# An antibody Fv against a Paraburkholderia DUF2147 protein

The target is a DUF2147 domain-containing protein from Paraburkholderia. Its site combines strands and loops, where alanines and glycines lie among charged and polar residues. Every structure and every effect on binding described here is computed rather than measured.

Target sequence: MRRFALPFIATLYCATFSISSFAATSPEAIAGVWSCSGVDEHAGKFTEREVIRLVPGYHDAHSASFNATGTIAGDATYSGEGMVTDGIVVANFISTSDQTDHGILMGKIDPGTPIKMKGRYFETQQSKPNRGTETCTRTGD

Starting Fv: VH: EVKLEESGGGLVQPGGSMKLSCAASGFKVEFVQNDWVRQSPEKGLEWVAEIAKISKGSATNYAESVKGRFTISRDDSRSVVYLQMNNLKPEDTGIYYCTGNGFAYWGQGTTLTVSS VL: DIVLTQSPASLAVSLGQRATISCRASESLLKDSENELNWFQQKAGQPPKFLIYAASALISGVPARFSGSGSGTDFSLIIHPVEEDDTAVYFCQQYLKRPYTFGGGTKLEIK

The predicted pose of the binder on its target:
Amino acid sequence: MRRFALPFIATLYCATFSISSFAATSPEAIAGVWSCSGVDEHAGKFTEREVIRLVPGYHDAHSASFNATGTIAGDATYSGEGMVTDGIVVANFISTSDQTDHGILMGKIDPGTPIKMKGRYFETQQSKPNRGTETCTRTGD
Amino acid sequence: EVKLEESGGGLVQPGGSMKLSCAASGFKVEFVQNDWVRQSPEKGLEWVAEIAKISKGSATNYAESVKGRFTISRDDSRSVVYLQMNNLKPEDTGIYYCTGNGFAYWGQGTTLTVSS
Amino acid sequence: DIVLTQSPASLAVSLGQRATISCRASESLLKDSENELNWFQQKAGQPPKFLIYAASALISGVPARFSGSGSGTDFSLIIHPVEEDDTAVYFCQQYLKRPYTFGGGTKLEIK
């Protein structure tokens, strides 16, 4: 009797998650121009402009695959590839001018107008570990 | 908090020497490009020298007007960028700014006056 | 060396209006679909502050009333609406090739 009482939490989470994800953000909304800022353990604070493009035909109701390019003010250009699934972004990235500078990013989409993303990354620079954070706002198509 | 603080400016006679220092905090100097930029009423803003980040071999480059007389260097462990200036000329007079991460960070500047 | 010519040398703009500052390069600044042009603001007694890179990309924390446009040899910095805090000298800089050169500056005053 008591062990078969369904946890209401599971039912509420499913309904809440579905409404939030469906109502606020489609995965295709990742595409566009993003204005980002963050803090890098080695380089300090930074500004980056990212352009994200969908991989044609590689998306559905829950996920989208993409390619990205990013340009950091006063520094390098990065390229990457990744996916967003149910508001979670994962991507790799590599400096186009220094292949020893590469890493991974994981972020969370914050639905709204404008759509935002908050993420953390880990990278190797000349075989030295490095990390940082970034916050991005989608500013264009 | 990123901070750059220049020191070592002052009055010097033509033909003299001076060494500027730029103390950095909030970032690691070897992982960014550092530059010296000077400003005068006559010439405005002039790029003077750069030292590349360590992943680019810490390569140095200079404006033609200072090449052979000025040397940019960096002490990574002390987080300091230097500008050694030799055979100074009146036209080197100005405010010298240290920059970090390309031109993202700027110090307050130190004044050099080259005059008899 | 790439010469950058700014115009006007100074302008006075009423509060809330549009200020437009021009920068012309002696050769194209376009490289790999990016224009290598920066904009800086310098207030009296302060170092330059980075505003815009790649002709149109805003530095984080710069107000959205600042914008950059142009390509190749002709560029503009636009401030709209102008606020009292915008009183400064504005410089363009090319970042295409060494020596990195600056424009002569444009003084903006609020009348």
């Amino acid at each position: 009797m008591r062990r078969f009482a369904l946890p209401f939490i599971a039912t509420l989470y499913c309904a809440t998650f579905s409404i939030s994800s469906f109502a606020a953000t489609s995965p295709e909304a990742i595409a566009g121009v993003w204005s980002c800022s963050g803090v890098d353990e080695h380089a300090g604070k930074f500004t980056e402009r990212e352009v994200i493009r969908l991989v044609p035909g590689y998306h559905d109701a829950h996920s989208a695959s993409f390619n990205a390019t990013g340009t950091i003010a006063g520094d390098a250009t990065y390229s990457g590839e990744g996916m967003v699934t149910d508001g979670i972004v994962v991507a790799n990235f590599i400096s186009t001018s220094d292949q020893t500078d590469h890493g991974i990013l994981m972020g969370k989409i914050d639905p709204g107008t404008p759509i935002k993303m908050k993420g953390r990354y880990f990278e190797t620079q000349q075989s030295k570990p490095n990390r940082g954070t970034e916050t991005c706002t989608r500013t264009g198509d | 908090e990123v901070k750059l603080e220049e020191s070592g400016g002052g009055l010097v006679q033509p033909g003299g020497s001076m060494k500027l220092s730029c103390a950095a905090s909030g970032f690691k100097v070897e992982f960014v490009q550092n530059d010296w930029v000077r400003q005068s009423p006559e010439k405005g803003l002039e790029w003077v020298a750069e030292i590349a980040k360590i992943s680019k071999g810490s390569a140095t480059n200079y404006a033609e007007s200072v090449k052979g007389r000025f040397t940019i260097s960096r002490d990574d462990s002390r987080s300091v960028v230097y500008l050694q200036m030799n055979n100074l000329k009146p036209e080197d007079t100005g405010i010298y700014y240290c920059t970090g991460n390309g031109f993202a960070y700027w110090g307050q500047g130190t004044t050099l006056t080259v005059s008899s | 060396d790439i010469v950058l010519t700014q115009s006007p040398a100074s302008l006075a703009v009423s509060l809330g209006q549009r200020a437009t500052i021009s920068c012309r390069a002696s050769e194209s600044l376009l490289k790999d679909s990016e224009n290598e042009l920066n904009w800086f603001q310098q207030k009296a007694g302060q170092p330059p502050k980075f505003l815009i890179y790649a002709a149109s990309a805003l530095i984080s924390g710069v107000p959205a009333r600042f914008s950059g446009s142009g390509s190749g040899t002709d560029f503009s910095l636009i401030i709209h609406p102008v606020e009292e805090d915008d009183t400064a000298v504005y410089f363009c800089q090319q970042y295409l090739k060494r020596p990195y050169t600056f424009g002569g500056g444009t003084k903006l005053e609020i009348k």

Binder residues carry a VH or VL label and are numbered sequentially along each chain, not by an antibody scheme. Unlabelled residues belong to the target. At the start, VH meets the loops around H42, A43 and S97 and forms a salt bridge with D75, while VL lies against T47, R49, T71 and A73. Each mutant is made from, and compared with, the best design so far, called the template.

## CDR-H3 and CDR-L2 around A43, K45 and A73

The first mutant carries VH Y105H in CDR-H3, where the tyrosine hydrogen-bonds to the backbone of A43 and K45. Predicted binding is essentially unchanged, and the starting design remains the template. Histidine keeps the bond to K45 but not to A43, which suggests that the latter contributes little.

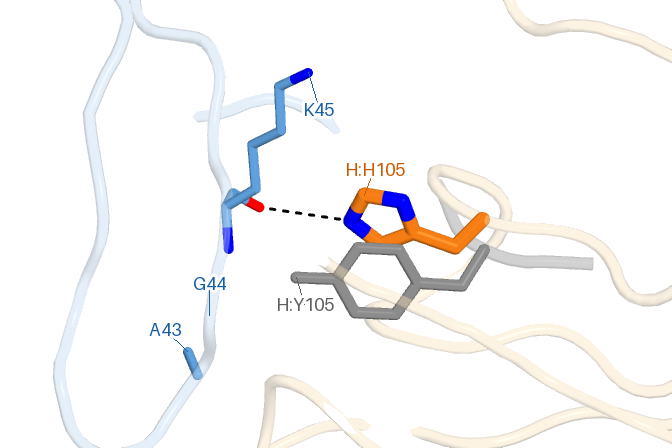
VH Y105H, with the old side chain in gray, the new one in orange, and target residues A43, G44 and K45 in blue. Throughout, dashed lines are the polar contacts of just the one model drawn; some don't hold up in repeat predictions, and the text doesn't count them.

VL I59T replaces a CDR-L2 isoleucine that only grazes T47 and A73. The change greatly reduces predicted binding. The mutant cannot be placed reliably on the target, and such faint original contacts do not explain the loss. The isoleucine may help support its own loop.

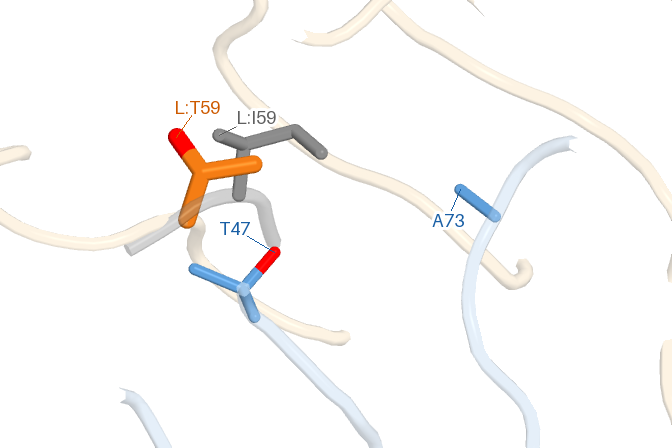
VL I59T beside target residues T47 and A73.

VH N101D puts an acid in CDR-H3, in place of an asparagine lightly touching A43, K45, A73, G74 and D75. Predicted binding is sharply reduced, and no dependable model of the complex emerges. Aspartate is nearly the same shape as asparagine, so the likely cause is its charge, brought close to the acidic D75.

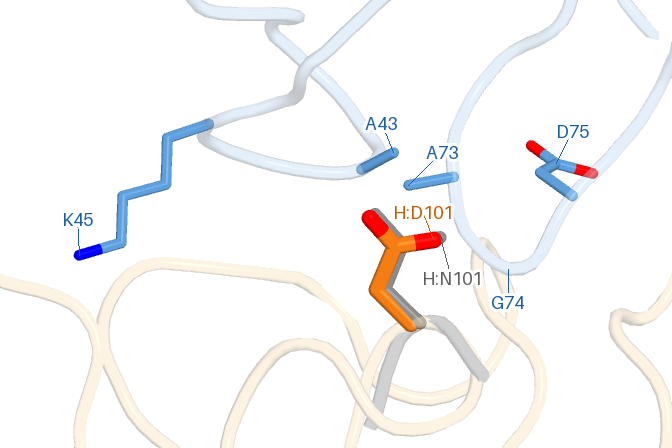
VH N101D laid onto the template's pose, among target residues A43, K45, A73, G74 and D75.

With VH Y105M, a flexible, nonpolar chain replaces the tyrosine bonded to the A43 and K45 backbone. The result is a large reduction in predicted binding, with the Fv's position left uncertain. Methionine offers neither a ring nor a hydrogen-bond donor, and lacking both may be costly here.

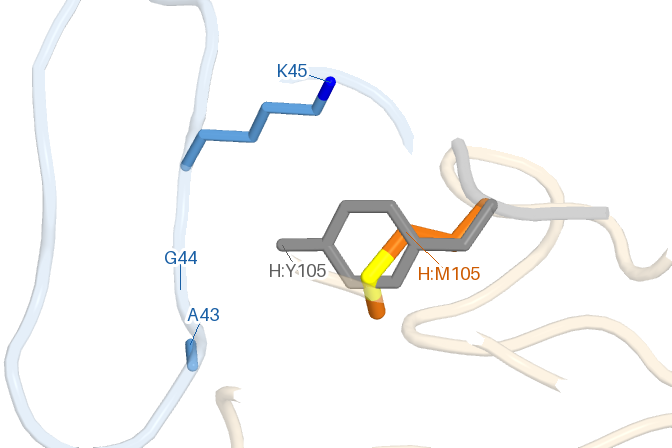
VH Y105M superimposed on the template's pose, near target residues A43, G44 and K45.

VH G102D adds an acidic side chain where a CDR-H3 glycine just brushes G74. Predicted binding is greatly reduced. There is no trustworthy pose to inspect, but repulsion from D75 is again plausible.

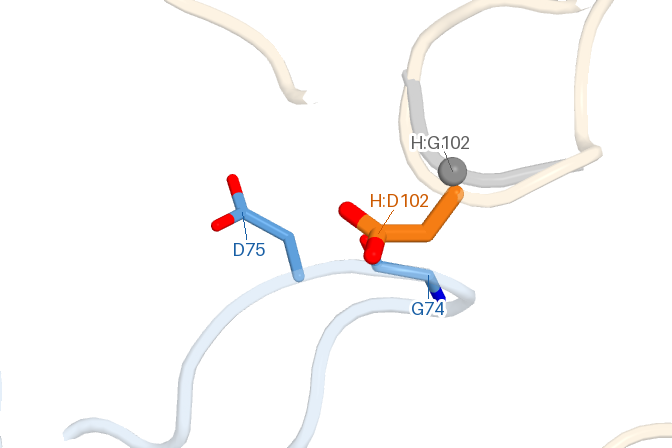
VH G102D laid onto the template's pose, next to target residues G74 and D75.

VH G102H gives the same glycine, at the edge of G74, an imidazole ring. This leaves predicted binding about the same, so the starting design is still the template. The histidine rests on G74 and D75, hydrogen-bonding to the G74 backbone and to D75. Meanwhile, VH S55 loses its bond to D98 and VH K56 its bond to S97, perhaps cancelling the gain. Since a larger residue fits, aspartate's problem is probably charge rather than size.

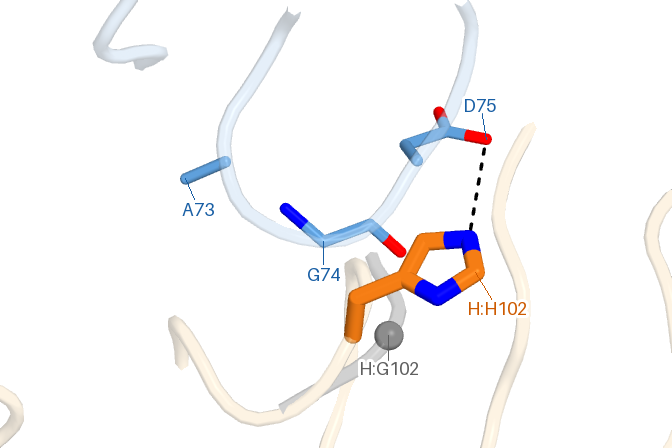
VH G102H with target residues A73, G74 and D75.

VH N101H brings histidine to the asparagine loosely held between A43, K45 and the A73 to D75 stretch. Predicted binding is improved, and this mutant becomes the template. The ring lies against A43 and hydrogen-bonds to its backbone, while VH Y105 gives up its own bond there and VH S55 loses its bond to D98. A larger, mostly uncharged side chain seems to fill this space better.

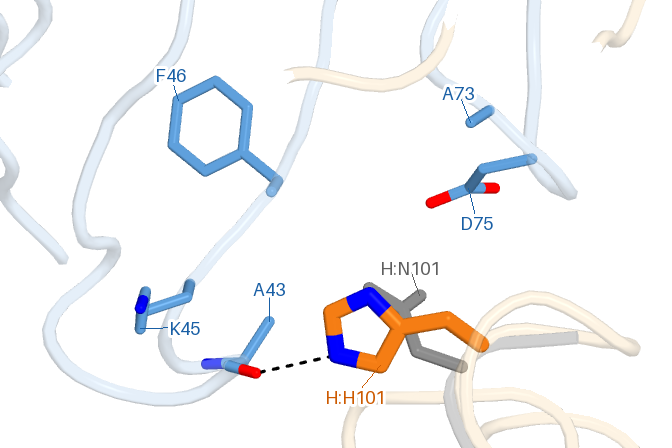
VH N101H among target residues A43, K45, F46, A73 and D75.

## The R49 and T71 strands and the neighbouring loops

VL Y53W enlarges a framework tyrosine that sits against T47, T71, I72 and A73 and hydrogen-bonds to the backbone of R49 and T71. The mutant shows reduced predicted binding. Tryptophan covers E48, R49 and T71 to A73, but makes none of those bonds. VL S56 also loses its bond to R49, VL A57 its packing there, and VH K56 its bond to S97. Extra ring surface apparently cannot replace a hydroxyl that pairs with exposed strand backbone.

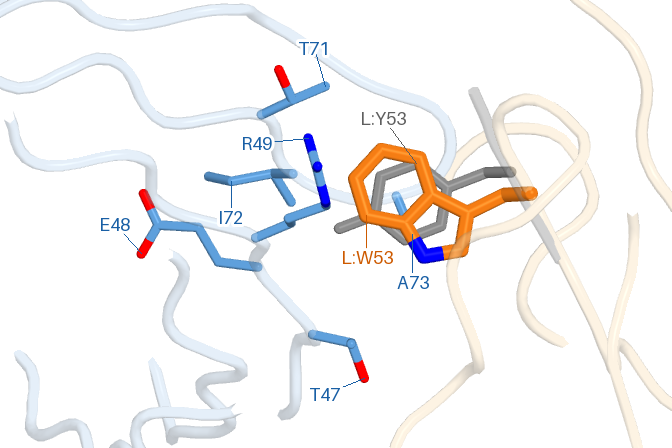
VL Y53W against target residues T47 to R49 and T71 to A73.

The next mutant pairs VH G57N in CDR-H2 with VL Y95R in CDR-L3. The glycine has no lasting contact with the target, and the tyrosine leans on G74. Together the changes improve predicted binding, and both enter the template. The arginine stays against G74 and adds a hydrogen bond to its backbone. The asparagine only skims Q126, though the backbone of nearby VH S55 now bonds to that residue. A positive charge near D75 may help, but neither change is tested alone.

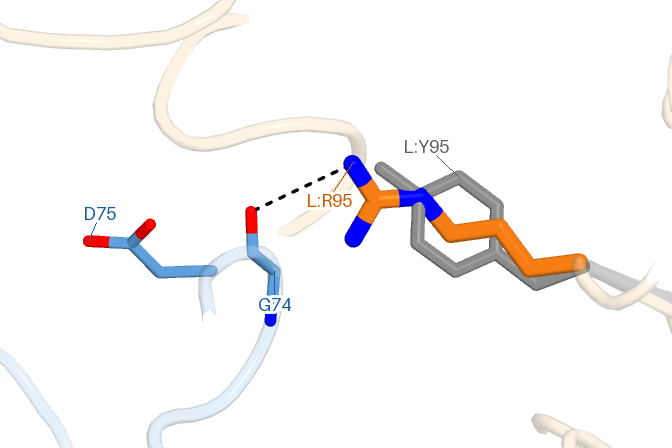
VL Y95R beside target residues G74 and D75.

VH Y105K comes with VL S56L in CDR-L2. In the template, the tyrosine hydrogen-bonds to the K45 backbone and the serine to R49. Predicted binding is reduced for the pair. Lysine finds no stable partner, leucine touches R49 without bonding to it, and VH H101 no longer packs against A43. Either change could be responsible, as lysine brings a like charge near K45 and leucine removes a polar partner of R49.

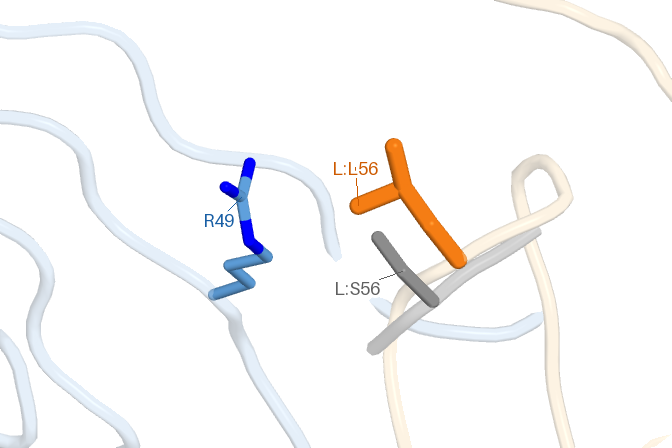
VL S56L next to target residue R49.

VH H101W puts a bigger ring where histidine contacts A43 and bonds to its backbone. This reduces predicted binding, so histidine stays. Tryptophan keeps those interactions and also reaches F46, I72 and D75, so the contacts alone do not explain the result. It may be too bulky to fit without strain.

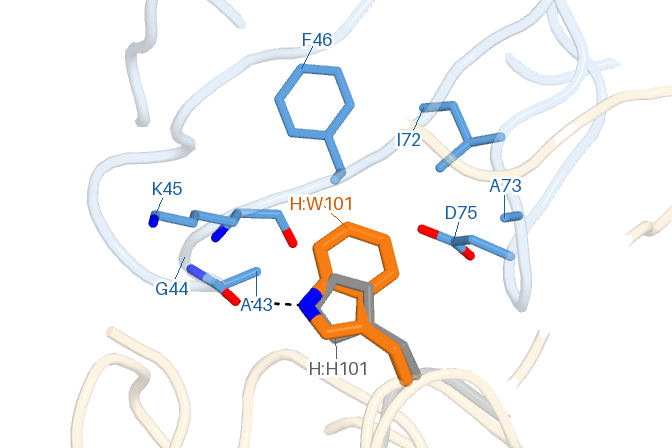
VH H101W with target residues including A43, F46, I72 and D75.

VH Y105Q and VL S56T together replace the tyrosine bonded to the K45 backbone and the serine bonded to R49. Predicted binding holds about level, and neither is carried forward. Threonine preserves the bond to R49, while glutamine hardly reaches K45. The K45 bond thus looks dispensable, and keeping a hydroxyl beside R49 may be part of why this pair is tolerated.

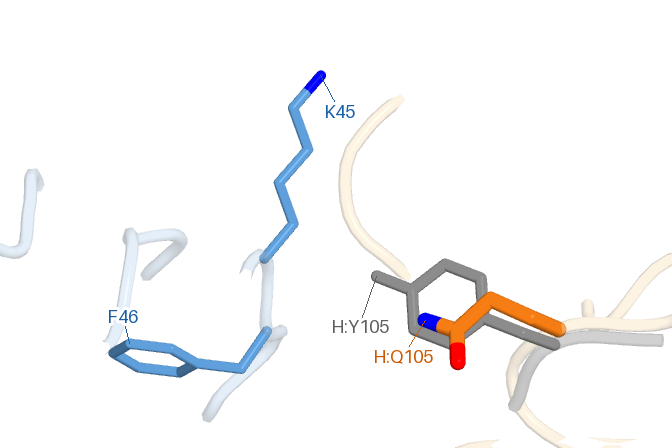
VH Y105Q near target residues K45 and F46.

In CDR-L2, VL A57K swaps a small alanine resting on R49 for a long, basic side chain. A steep reduction in predicted binding follows. Lysine still touches R49, but that arginine loses its salt bridge with VL E34 and its hydrogen bond with VL S56, and VL Y53 comes away from T47. Added bulk and like charge probably push R49 from its partners.

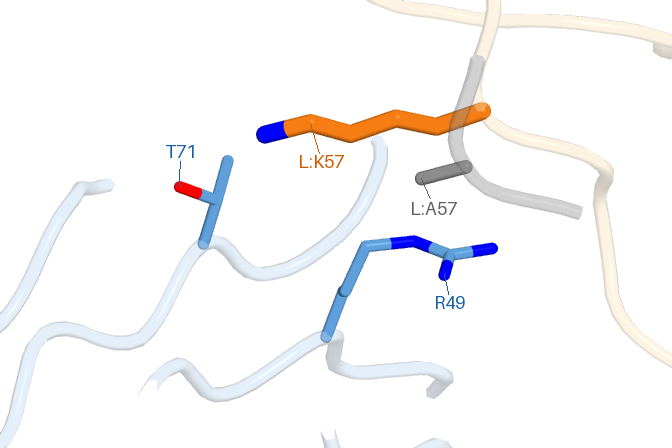
VL A57K with target residues R49 and T71.

## The H42 to K45 stretch and the A73 loop

VH H101M is combined with VL E34V in CDR-L1, replacing the histidine on A43 and the glutamate paired with R49. Predicted binding is roughly unchanged, and the template is kept. Methionine nestles against A43, F46 and G74, while valine loses the salt bridge and only grazes T71 and T77. New hydrogen bonds, from VH S55 to Q125 and from VH Y105 to the A43 backbone, may compensate. Neither the histidine's hydrogen bond nor the salt bridge appears essential.

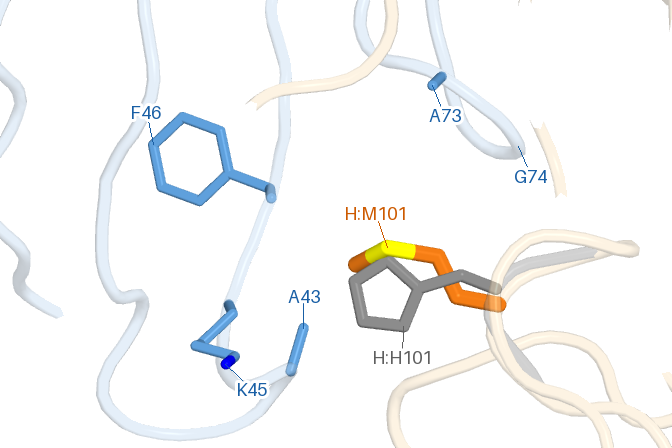
VH H101M among target residues A43, K45, F46, A73 and G74.

VH F31Y adds a hydroxyl to a CDR-H1 ring lying on H42, while VH Y105F removes the hydroxyl from the tyrosine bonded to the K45 backbone. The pair gives improved predicted binding and joins the template. VH Y31 contacts Q125 as well as H42, and VH F105 sits lightly by A43 and K45. VH S55 trades its bond to Q126 for one to D98. Broader packing in CDR-H1 may contribute, but the credit cannot be divided.

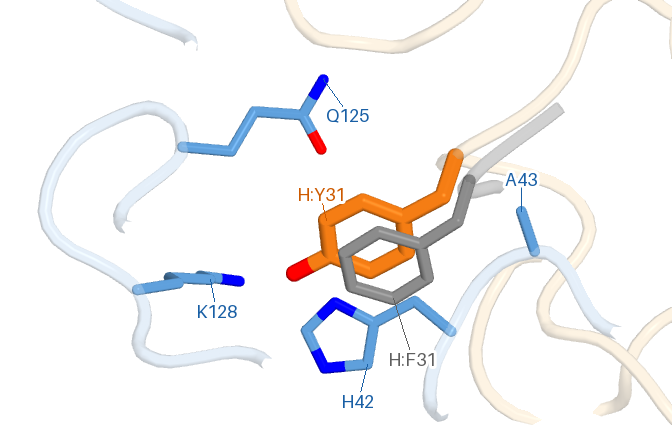
VH F31Y beside target residues H42, A43, Q125 and K128.

VH A104V enlarges a CDR-H3 alanine that makes no consistent contact with the target. Predicted binding improves, and the change is kept. Valine reaches A73, probably filling a small nonpolar gap. Elsewhere VH V2 settles on K45, VL Y53 on I72, and VL S60 hydrogen-bonds to S37, although VH S55 lets go of D98. These shifts suggest that the whole Fv sits a little differently.

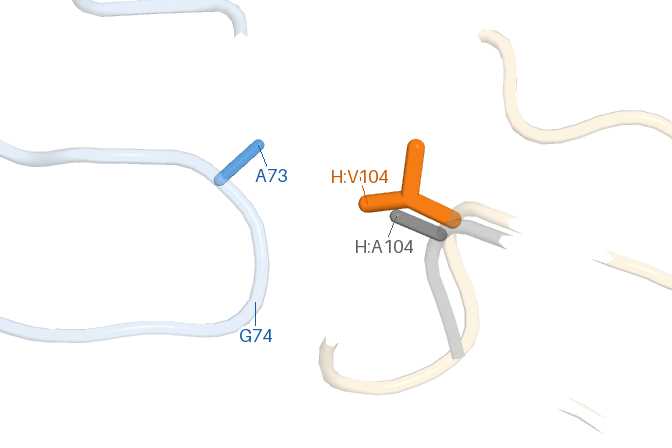
VH A104V next to target residues A73 and G74.

## The interface as a whole

The best design carries VH F31Y, VH G57N, VH N101H, VH A104V, VH Y105F and VL Y95R. Its predicted binding is greatly improved over the start, and its interface is modelled with confidence.

Final Fv: VH: EVKLEESGGGLVQPGGSMKLSCAASGFKVEYVQNDWVRQSPEKGLEWVAEIAKISKNSATNYAESVKGRFTISRDDSRSVVYLQMNNLKPEDTGIYYCTGHGFVFWGQGTTLTVSS VL: DIVLTQSPASLAVSLGQRATISCRASESLLKDSENELNWFQQKAGQPPKFLIYAASALISGVPARFSGSGSGTDFSLIIHPVEEDDTAVYFCQQRLKRPYTFGGGTKLEIK

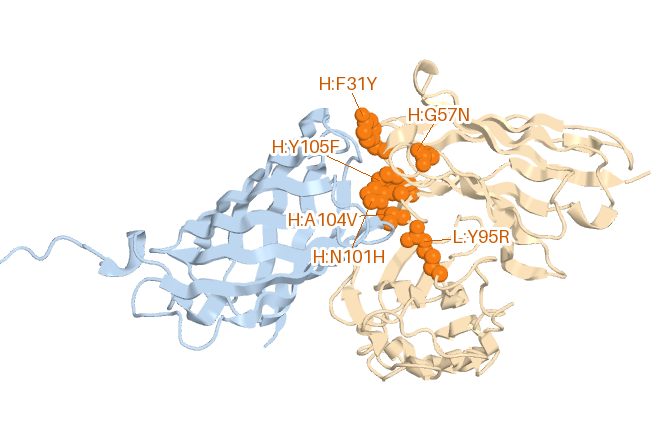
The final complex, with the target in pale blue, the binder in pale orange, and side chains that differ from the start as orange spheres.

Around A43 and A73, the predictions favor uncharged side chains of moderate size: histidine at VH 101, with methionine a possible alternative, and valine at VH 104. VH F27, VH K28, VH Y31 and VH V32 cover H42 and A43. Phenylalanine at VH 105 lies on K45 and appears to need no hydrogen bond there. G74 and D75 are met by basic residues, VL R95 and VH K53.

Along the strands, they favor tyrosine at VL 53 to bond with the R49 and T71 backbone, a small hydroxyl-bearing residue at VL 56, and alanine at VL 57. VL S60 holds S37 and T47, and VL I59 is worth keeping despite its slight contact.

The predictions argue against acids at VH 101 and VH 102 near D75, lysine beside R49, methionine at VH 105, and tryptophan at VH 101 or VL 53, even where the larger ring touches more of the target.